The target is an alpha-galactosidase from Strongyloidea, a group of parasitic roundworms. Enzymes of this family remove terminal alpha-linked galactose from sugar chains, and the sequence used here may be only one domain of the protein. The binder is a minibinder, a small protein that places a helix, several strands and a loop against the target's surface. Structures and outcomes alike are computed: a prediction model judged each interface, and no assay was run.

Target sequence: MLVVGLPNVTTDQAMVQMTLWSIWSAPLIMSNDLRVLKPEIKNILLNRDVIAVDQDPLGIMGKLVRRIEYVSIYVKPITPVLNGKSSYAVAVVNMHEEKDKQINFSLSSIGLTNENGYLLRNLWTGEDKGHVEPSYLLSFKLRPTSVSFAKLTVE

Starting binder sequence: MRRERVLSLEEFDDFRMSFPDIEPVSAEDGFIHFRLRDKDGNEYDAYVNLITEYDKKNRLRFRVILERR

Co-folded model of the target and the binder:
């Protein structure tokens, strides 16, 4: 059950919950009335890109692939799959409840090694970075209890 | 044997690292049900939900009910 509708849940907390549920392929069951939610929380619950990762037809649960100093990186195989090469959703979660965190890592370091590269899209902001290679360095600055969530689509 | 724990986000990651085999089974009544196997081959059912800590910071916590199979 999503707890996003509870009093005093911040937008960062809501994004963390939605991201983790999406990574884990958990059913996004909402028992509350969307009409009474704050607009920013409602937009988080209705984010089609995040929901699509949750409901991805592969049905493969994402895994924790790296943790460095309170920052956890989850990788989930998703569609499309081209020539046996998977697309991926990548979540970067700052598990620290009080400190900002900065982290940098390459796509190849987390197992994204397709020589044809990927199309990179941030799922919360909607930003399209376009084509990136496995050597591309992802860089994140994360507020306490916050997340960055992206998909990397094979082409 | 049934154990209940309330874990921070970091503690939940540590909990998951203790179980190399973890598989979601179902999600009903506000819980995600995972099937787990530890390094020694012991099997567990974990029932996990997300709660907020009822204090002034309203921090996210995982409530985990762990049962040995």
């Amino acid at each position: 059950m999503l707890v996003v509708g509870l009093p005093n849940v911040t937008t960062d907390q809501a994004m963390v919950q939605m991201t983790l549920w999406s990574i884990w392929s958990a059913p996004l069951i909402m028992s509350n009335d969307l009409r009474v939610l704050k607009p920013e929380i409602k937009n988080i619950l209705l984010n089609r890109d995040v929901i699509a990762v949750d409901q991805d037809p592969l049905g493969i649960m994402g895994k924790l692939v790296r943790r460095i100093e309170y920052v956890s990186i989850y990788v989930k195989p998703i569609t499309p799959v081209l020539n046996g090469k998977s697309s991926y959703a990548v979540a970067v979660v700052n598990m620290h409840e009080e400190k900002d965190k900065q982290i940098n890592f390459s796509l190849s370091s987390i197992g994204l090694t397709n020589e044809n590269g990927y199309l990179l899209r941030n799922l919360w902001t909607g930003e399209d970075k376009g084509h990136v290679e496995p050597s591309y360095l992802l860089s994140f600055k994360l507020r306490p209890t916050s997340v960055s969530f992206a998909k990397l689509t094979v082409e | 044997m049934r154990r209940e724990r309330v874990l921070s986000l970091e503690e939940f990651d540590d909990f998951r690292m203790s179980f190399p085999d973890i598989e979601p089974v179902s999600a009903e009544d506000g819980f995600i049900h995972f099937r787990l196997r530890d390094k020694d081959g012991n099997e567990y059912d974990a029932y996990v939900n997300l709660i907020t800590e009822y204090d002034k910071k309203n921090r996210l916590r995982f409530r985990v009910i762990l049962e040995r199979r």

The site combines greasy and charged surface. Target residues Val16, Trp21, Trp24, Leu64 and Met95 offer hydrophobic contacts, while Arg67 carries positive charge and Glu97 and Glu98 carry negative charge. In the starting design, binder helix residues Leu9, Phe12 and Met17 packed on Met95, Trp24 and Leu64 respectively, and Asp14 formed a salt bridge with Arg67. Strand residue Ile32 covered Trp21 and Ala26. In the loop, Leu50 and Leu60 added greasy contacts, while Arg59 and Arg61 paired with the target's glutamates. This design was the first baseline.

Round 1: Asp13Gly + Ile32Tyr

With Asp13Gly + Ile32Tyr, binding was predicted to come out about equal to the baseline, which was kept. On the helix, Asp13 had packed on target Leu64 and hydrogen-bonded to Ser72 and Tyr74; Gly13 made almost no contact. On a strand, Tyr32 kept Trp21, lost Ala26, and reached Met1 and the backbone of Met1 and Leu2. The tyrosine's new polar contacts may have offset the loss at position 13.

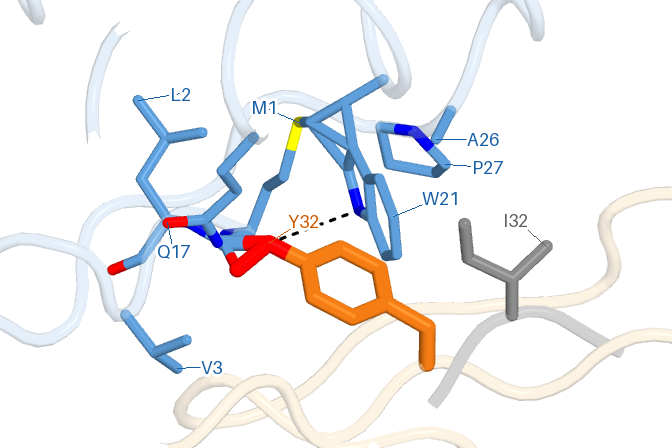
Binder change Ile32Tyr near target Met1, Leu2 and Trp21, with the old side chain in gray, the new one in orange and the target in blue. Dashes in these pictures mark polar contacts in a single prediction; the text follows the consensus of the predictions, so the two can differ.

Round 2: Ala27Val

After Ala27Val, the binder was expected to show parity in affinity with the baseline, which again stood. Position 27 lies on a strand, where alanine had packed on target Pro27. Valine kept that contact and added Ile29, while Phe62 of the binder lost its packing on Trp21. A slightly larger greasy side chain seems tolerated here, with gains and losses roughly balancing.

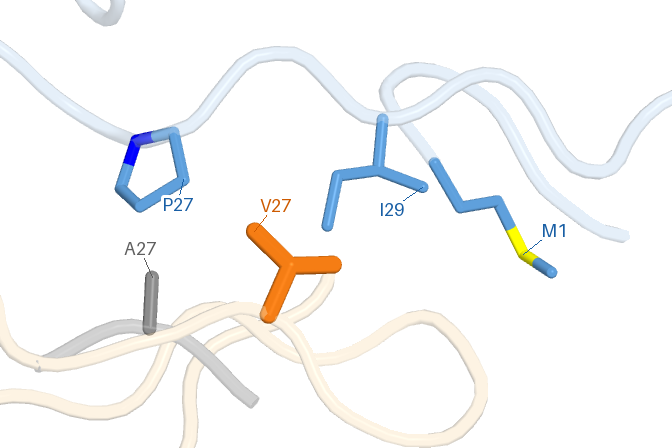
Binder change Ala27Val beside target Met1, Pro27 and Ile29.

Round 3: Arg16Met + Phe34Leu + Arg61Asp

For predicted binding to the target, Arg16Met + Phe34Leu + Arg61Asp was harmful, and the baseline stayed. Before the changes, helix residue Arg16 lay on target Trp24, strand residue Phe34 on Met61, and loop residue Arg61 was paired with Glu97. The model placed the variant too uncertainly for its new contacts to be read. Aspartate facing Glu97 would put like charges together, a plausible contributor, but the three changes cannot be separated.

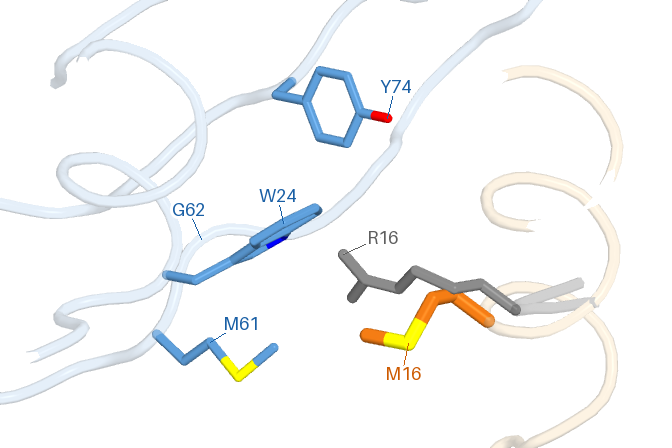
Binder change Arg16Met near target Trp24, Met61 and Tyr74.

Round 4: Arg59Lys

Applied to the baseline, Arg59Lys was predicted to be binding-neutral, so the baseline did not move. Arg59, in the loop, had packed on target Glu97 and formed salt bridges with Glu97 and Glu98. Lys59 still packed on Glu97 and hydrogen-bonded to its backbone, but the salt bridges were gone. Both side chains are long and positively charged, which probably explains why either could serve beside these acids.

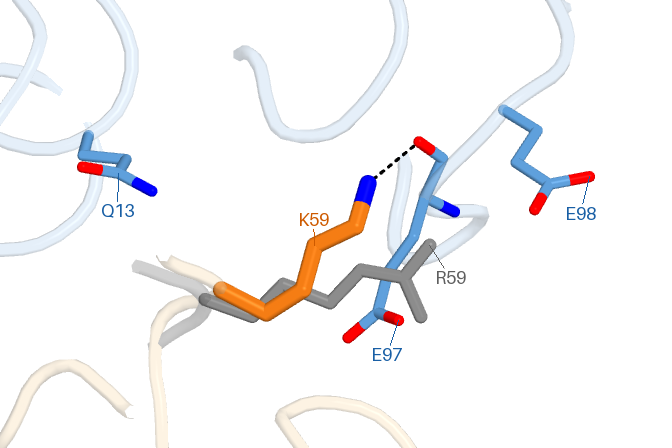
Binder change Arg59Lys near target Gln13, Glu97 and Glu98.

Round 5: Leu9Glu + Leu50Tyr + Arg59Ala

The Leu9Glu + Leu50Tyr + Arg59Ala variant was predicted to bind the target less avidly than the baseline, which was retained. Leu9 had packed on target Met95 from the helix; in the loop, Leu50 had covered Val3, Gln17 and Trp21, and Arg59 had paired with Glu97 and Glu98. The variant had no reliable placement. Putting charge at a greasy contact and removing it beside two acids both look unfavorable, though neither was tested alone.

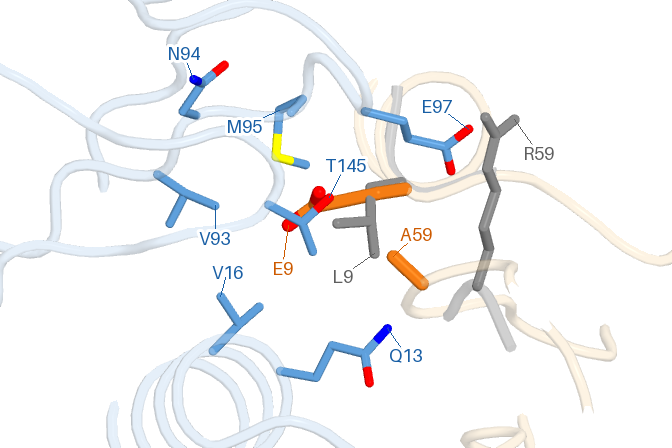
Binder changes Leu9Glu and Arg59Ala, laid onto the earlier design's pose, near target Val16, Met95 and Glu97.

Round 6: Asp13Glu

Predicted binding of the target improved after Asp13Glu, and this variant became the new baseline. Asp13 had packed on target Leu64 and hydrogen-bonded to Ser72 and Tyr74. Glu13 kept all of that, packed on Arg67 and Met95 as well, and formed a salt bridge with Arg67. Neighboring Glu10 also gained a salt bridge with Arg67. The extra length of glutamate probably let the same negative charge reach the arginine.

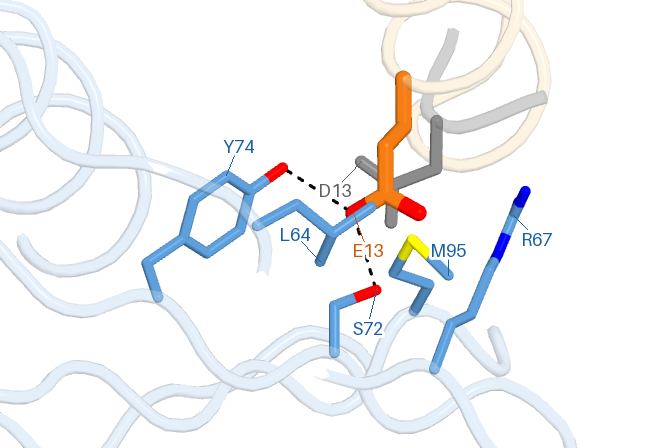
Binder change Asp13Glu near target Leu64, Arg67, Ser72, Tyr74 and Met95.

Round 7: Pro24Val + Leu60Tyr

With Pro24Val + Leu60Tyr, binding was predicted to come out much weaker than for the baseline, which was kept. On its strand, Pro24 had packed on target Met61; Val24 packed on Ala26 instead. In the loop, Tyr60 held Leu60's contacts with Gln13 and Thr145 and added Val16. The contacts do not explain so large a loss, and the pair leaves the responsible change unknown.

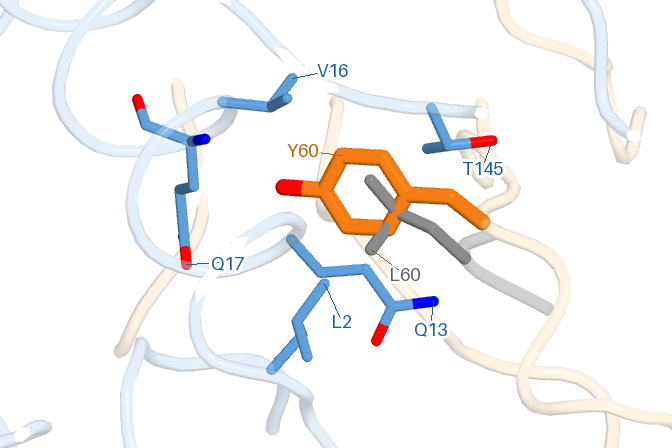
Binder change Leu60Tyr near target Gln13, Val16 and Thr145.

Round 8: Gly30Leu + Leu50Tyr

After Gly30Leu + Leu50Tyr, the binder was expected to show a loss in affinity relative to the baseline, which remained in place. Both positions are in loops. Gly30 had only grazed the target, and Leu30 did little more. Leu50 had packed on target Gln17 and Trp21; Tyr50 packed on Val3 and Gln17 and hydrogen-bonded to Gln17, but left Trp21. Losing greasy cover over that tryptophan may have cost more than the polar contact returned.

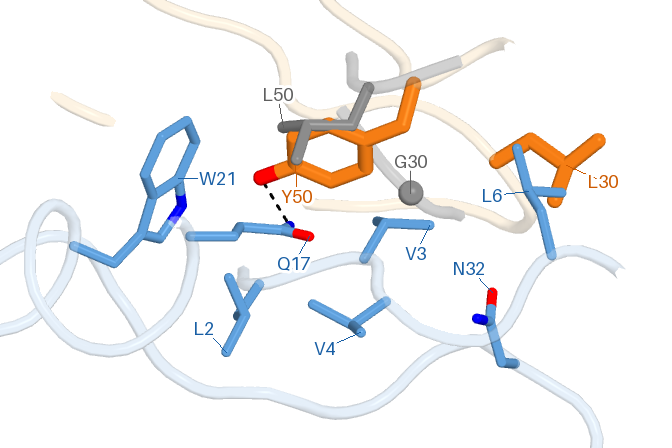
Binder changes Leu50Tyr and Gly30Leu near target Val3, Gln17 and Trp21.

Round 9: Glu13Asp + Lys57Asn

For predicted binding to the target, Glu13Asp + Lys57Asn was harmful, and the baseline kept glutamate at 13. Asp13 still paired with target Arg67 and hydrogen-bonded to Ser72 and Tyr74, but no longer packed on Leu64. In the loop, Lys57 had formed a salt bridge with Glu98, and Asn57 made no lasting contact. A shorter acid and a lost positive charge could each have contributed; the round does not divide the blame.

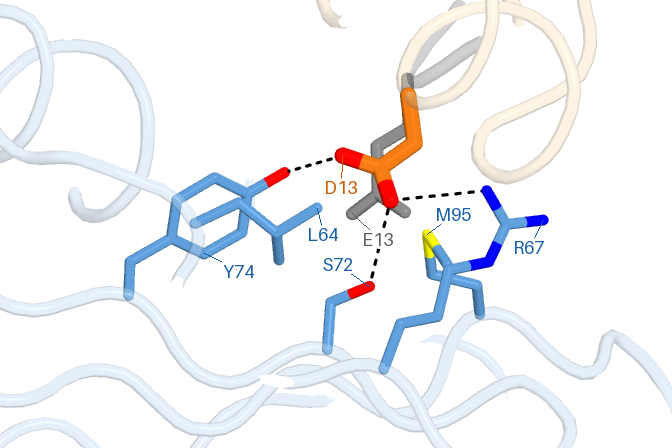
Binder change Glu13Asp near target Leu64, Arg67, Ser72, Tyr74 and Met95.

Round 10: Ile22Leu

Applied to the baseline, Ile22Leu was predicted to disfavor binding, and it was not carried forward. Ile22 sits on a strand and had packed on target Met61, whereas Leu22 touched that residue only lightly. Elsewhere, Glu13 lost its packing on Leu64, although Ala27 gained contacts with Met1 and Ile29. The two side chains are equally greasy and similar in size, so the difference in their branching may matter here.

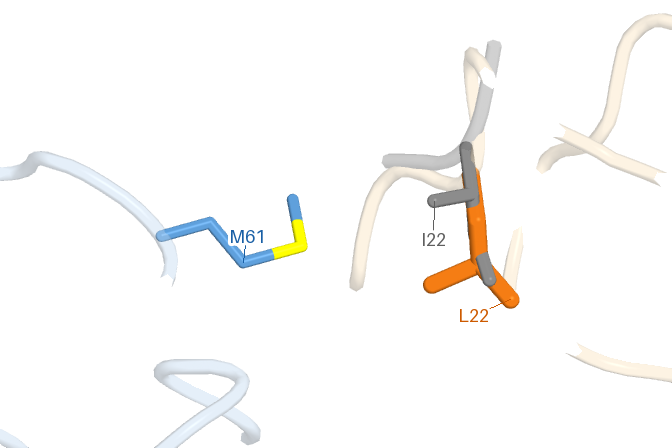
Binder change Ile22Leu beside target Met61.

Round 11: Leu9Lys + Leu50Phe

The Leu9Lys + Leu50Phe variant was predicted to bind the target far less avidly than the baseline, which stood. Leu9 had packed on target Val16 and Met95 from the helix, and Leu50 on Gln17 and Trp21 from the loop. The variant's placement was too uncertain to show what replaced those contacts. A charged lysine suits the greasy surface around Val16 and Met95 poorly, a likely but unisolated part of the loss.

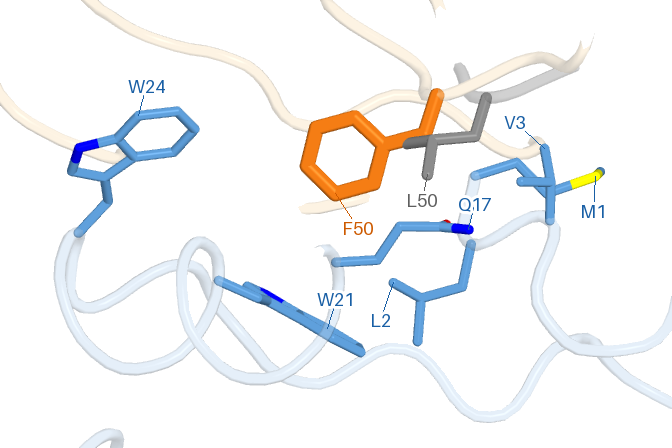
Binder change Leu50Phe near target Val3, Gln17 and Trp21.

Round 12: Phe12Lys + Ala27Gly + Phe31Glu

Predicted binding of the target deteriorated sharply after Phe12Lys + Ala27Gly + Phe31Glu, and the baseline was retained. Helix residue Phe12 had packed on target Trp21 and Trp24, and strand residue Ala27 on Pro27; Phe31, also on a strand, had no lasting target contact. No dependable pose emerged. Replacing a greasy aromatic side chain with a charged one against two tryptophans is a plausible cause, but the changes came together.

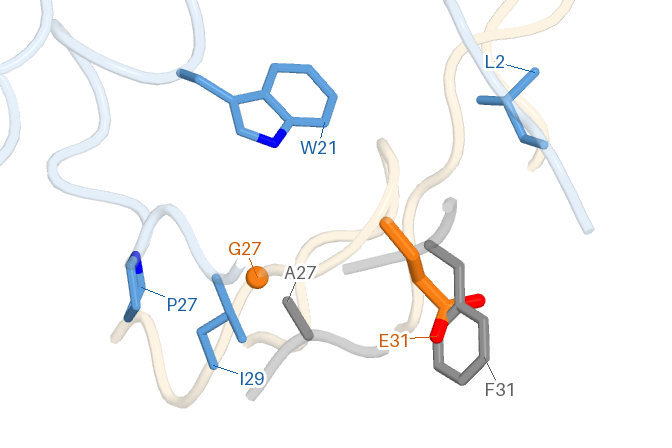
Binder changes Ala27Gly and Phe31Glu near target Leu2, Trp21, Pro27 and Ile29.

Round 13: Leu9Val + Glu13Tyr + Leu50Glu

With Leu9Val + Glu13Tyr + Leu50Glu, binding was predicted to come out far weaker than for the baseline, which did not change. Leu9 had covered target Val16 and Met95, Glu13 had paired with Arg67, and Leu50 had packed on Gln17 and Trp21. The variant could not be placed with confidence. Tyrosine lacks the charge that answered Arg67, and glutamate brings charge to a greasy contact; either could have hurt.

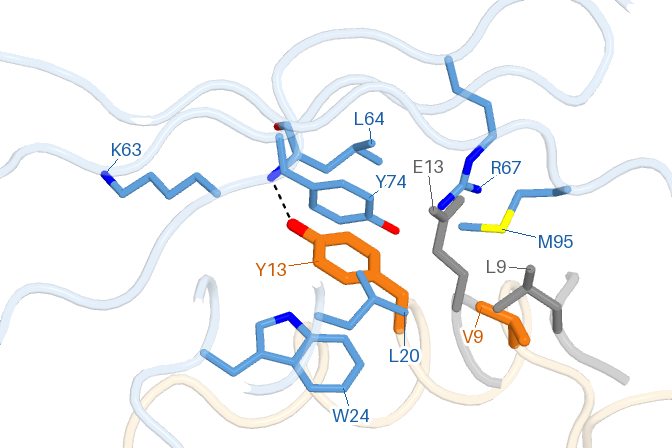
Binder changes Glu13Tyr and Leu9Val near target Leu64, Arg67, Tyr74 and Met95.

Round 14: Phe12Leu + Met17Glu + Ala27Val

After Phe12Leu + Met17Glu + Ala27Val, the binder was expected to show a gain in affinity over the baseline, and the variant replaced it. On the helix, Leu12 kept target Trp24 but lost Trp21, and Glu17 still packed on Leu64. Val27 stayed on Pro27. Elsewhere, Pro24 gained Ser25, Ile32 gained Ala26 and Leu60 gained Val16, while Leu50 lost Trp21. These added greasy contacts may have helped, but no single change can take the credit.

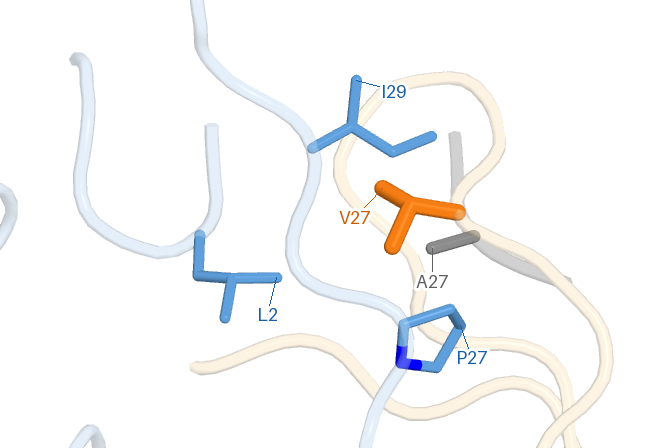
Binder change Ala27Val near target Leu2, Pro27 and Ile29.

Round 15: Asp14Trp

For predicted binding to the target, Asp14Trp was harmful, and the baseline remained. Asp14, on the helix, had formed a salt bridge with target Arg67; Trp14 made only glancing contact with it. Glu10 also lost its packing on Met95. The likeliest reason is charge: tryptophan is large but cannot replace a negative partner for arginine.

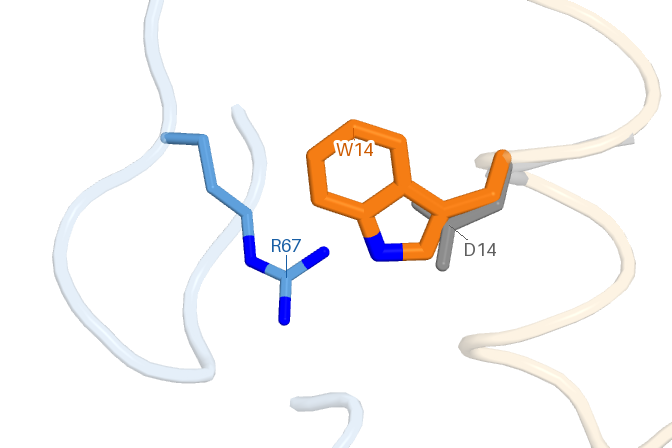
Binder change Asp14Trp beside target Arg67.

Round 16: Leu9Trp

Applied to the baseline, Leu9Trp was predicted to disfavor binding strongly, so leucine was kept. Trp9 still packed on target Val16 and Met95 and added Val93 and Thr145. Yet Glu10 lost its packing on Arg67 and Met95, and Leu12 came away from Trp24. The bulkier ring system may have disturbed its helix neighbors, outweighing its own wider contact.

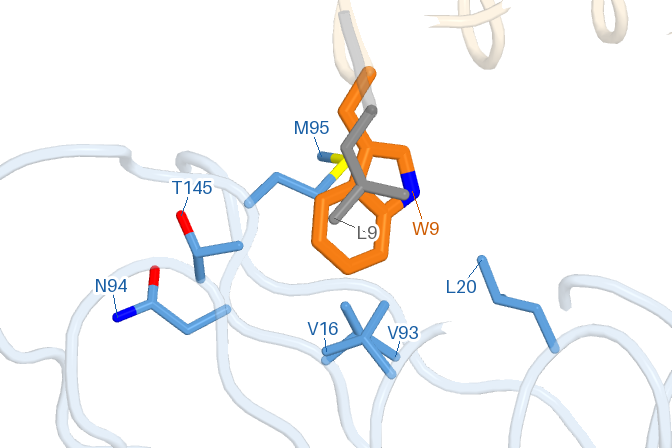
Binder change Leu9Trp near target Val16, Val93, Met95 and Thr145.

Round 17: Ile51Val + Arg59Lys

The Ile51Val + Arg59Lys variant was predicted to bind the target more avidly than the baseline, and it became the new one. Both positions are in the loop. Ile51 had scarcely met the target, whereas Val51 packed on Leu37. Lys59 exchanged arginine's salt bridges with Glu97 and Glu98 for a hydrogen bond to the backbone of Glu97. The binder also shifted: Val27 gained Met30, and Thr52 gained a hydrogen bond to Gln17. The contacts alone do not settle which change mattered.

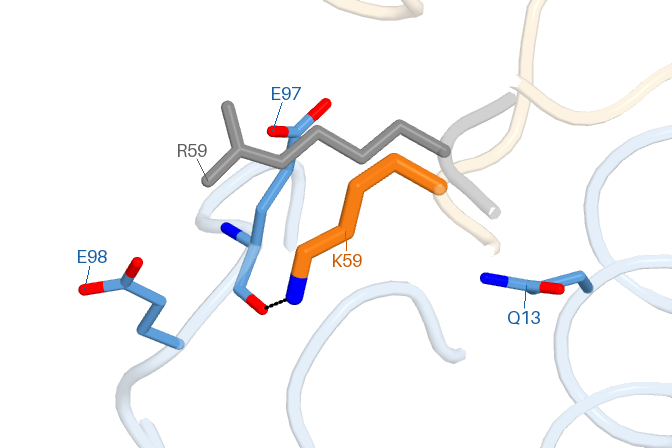
Binder change Arg59Lys near target Gln13, Glu97 and Glu98.

Round 18: Pro24His + Val27Arg + Val51Ile

Predicted binding of the target deteriorated badly after Pro24His + Val27Arg + Val51Ile, and the baseline stayed. On the strand, Pro24 had packed on target Ser25 and Met61; His24 moved to Ala26 and Pro27 and hydrogen-bonded to the backbone of Ser25. Val27 had covered Pro27 and Met30, which Arg27 largely gave up. Ile51 lost Leu37, and the pose shifted. Charge at the greasy position 27 is one plausible cause among three changes.

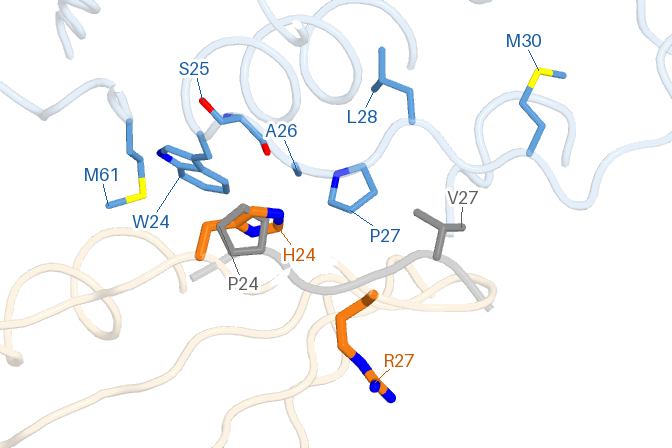
Binder changes Pro24His and Val27Arg near target Ser25, Pro27, Met30 and Met61.

Round 19: Glu10Tyr + Ile22Lys + Glu23Arg

With Glu10Tyr + Ile22Lys + Glu23Arg, binding was predicted to come out far weaker than for the baseline, which was kept. Helix residue Tyr10 still packed on target Arg67, Tyr70 and Met95 but lost glutamate's salt bridge with Arg67. On the strand, Lys22 still met Met61, and position 23 had no lasting contact before or after. The pose shifted, and Leu9 lost Val16. Losing negative charge beside Arg67 may have contributed, though the contacts do not fully account for the drop.

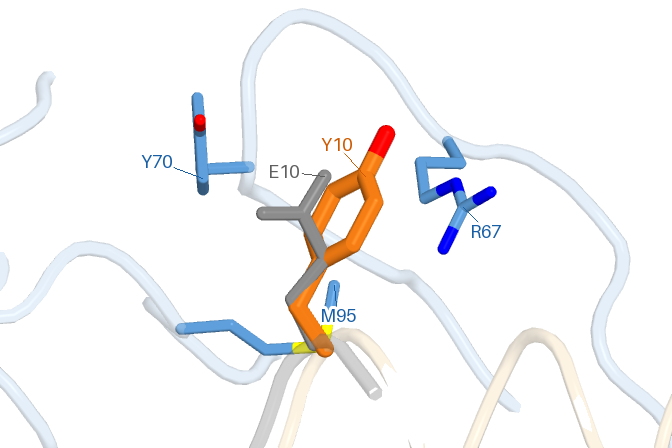
Binder change Glu10Tyr near target Arg67, Tyr70 and Met95.

The final design was therefore the baseline set in round 17, predicted to bind far better than the starting design. It carries Phe12Leu, Asp13Glu, Met17Glu, Ala27Val, Ile51Val and Arg59Lys.

Final binder sequence: MRRERVLSLEELEDFRESFPDIEPVSVEDGFIHFRLRDKDGNEYDAYVNLVTEYDKKNKLRFRVILERR

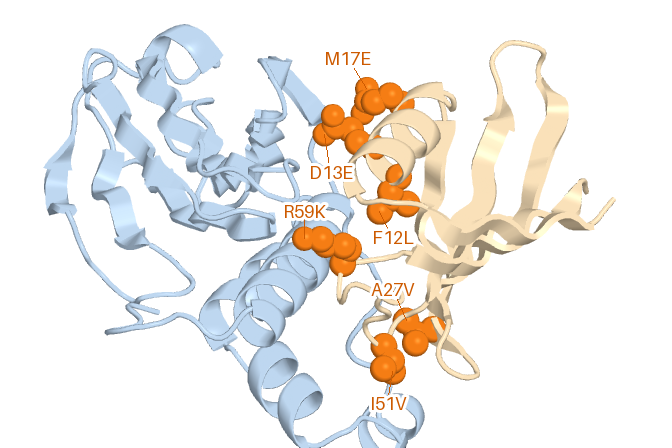
The whole final complex, with the target in pale blue, the binder in pale orange and the side chains that differ from the start as orange spheres.

What this target wants from a binder

The predictions favor a negative cluster on the binder helix facing target Arg67. Glu13 is the clearest lesson, since its gain over aspartate was seen alone; Asp14 also earned its place, because tryptophan there was predicted to weaken binding. Glu10 probably belongs to the same cluster, though its replacement was tested only in company.

Beside that cluster, the predictions favor a greasy side chain of moderate size at position 9, against Val16 and Met95. Tryptophan alone was costly, and glutamate, lysine and valine appeared only in losing combinations. Isoleucine at 22 suited Met61 better than leucine did. Leucine at 50 and 60, and proline at 24, are sensible to keep, although their replacements were never tested alone. Leucine at 12 and valine at 27 and 51 came in with winning combinations, so their separate value is unproven; valine at 27 was neutral alone in the starting design.

Near Glu97 and Glu98, the loop favors positive charge: arginine or lysine at 59, and probably arginine at 61 and lysine at 57. The main things to avoid are charge placed against the greasy patches, acids facing the target's glutamates, and large aromatic rings where a smaller side chain already fits. Glutamate at 17, which lies on Leu64 within a winning combination, is a reminder that the first rule has exceptions.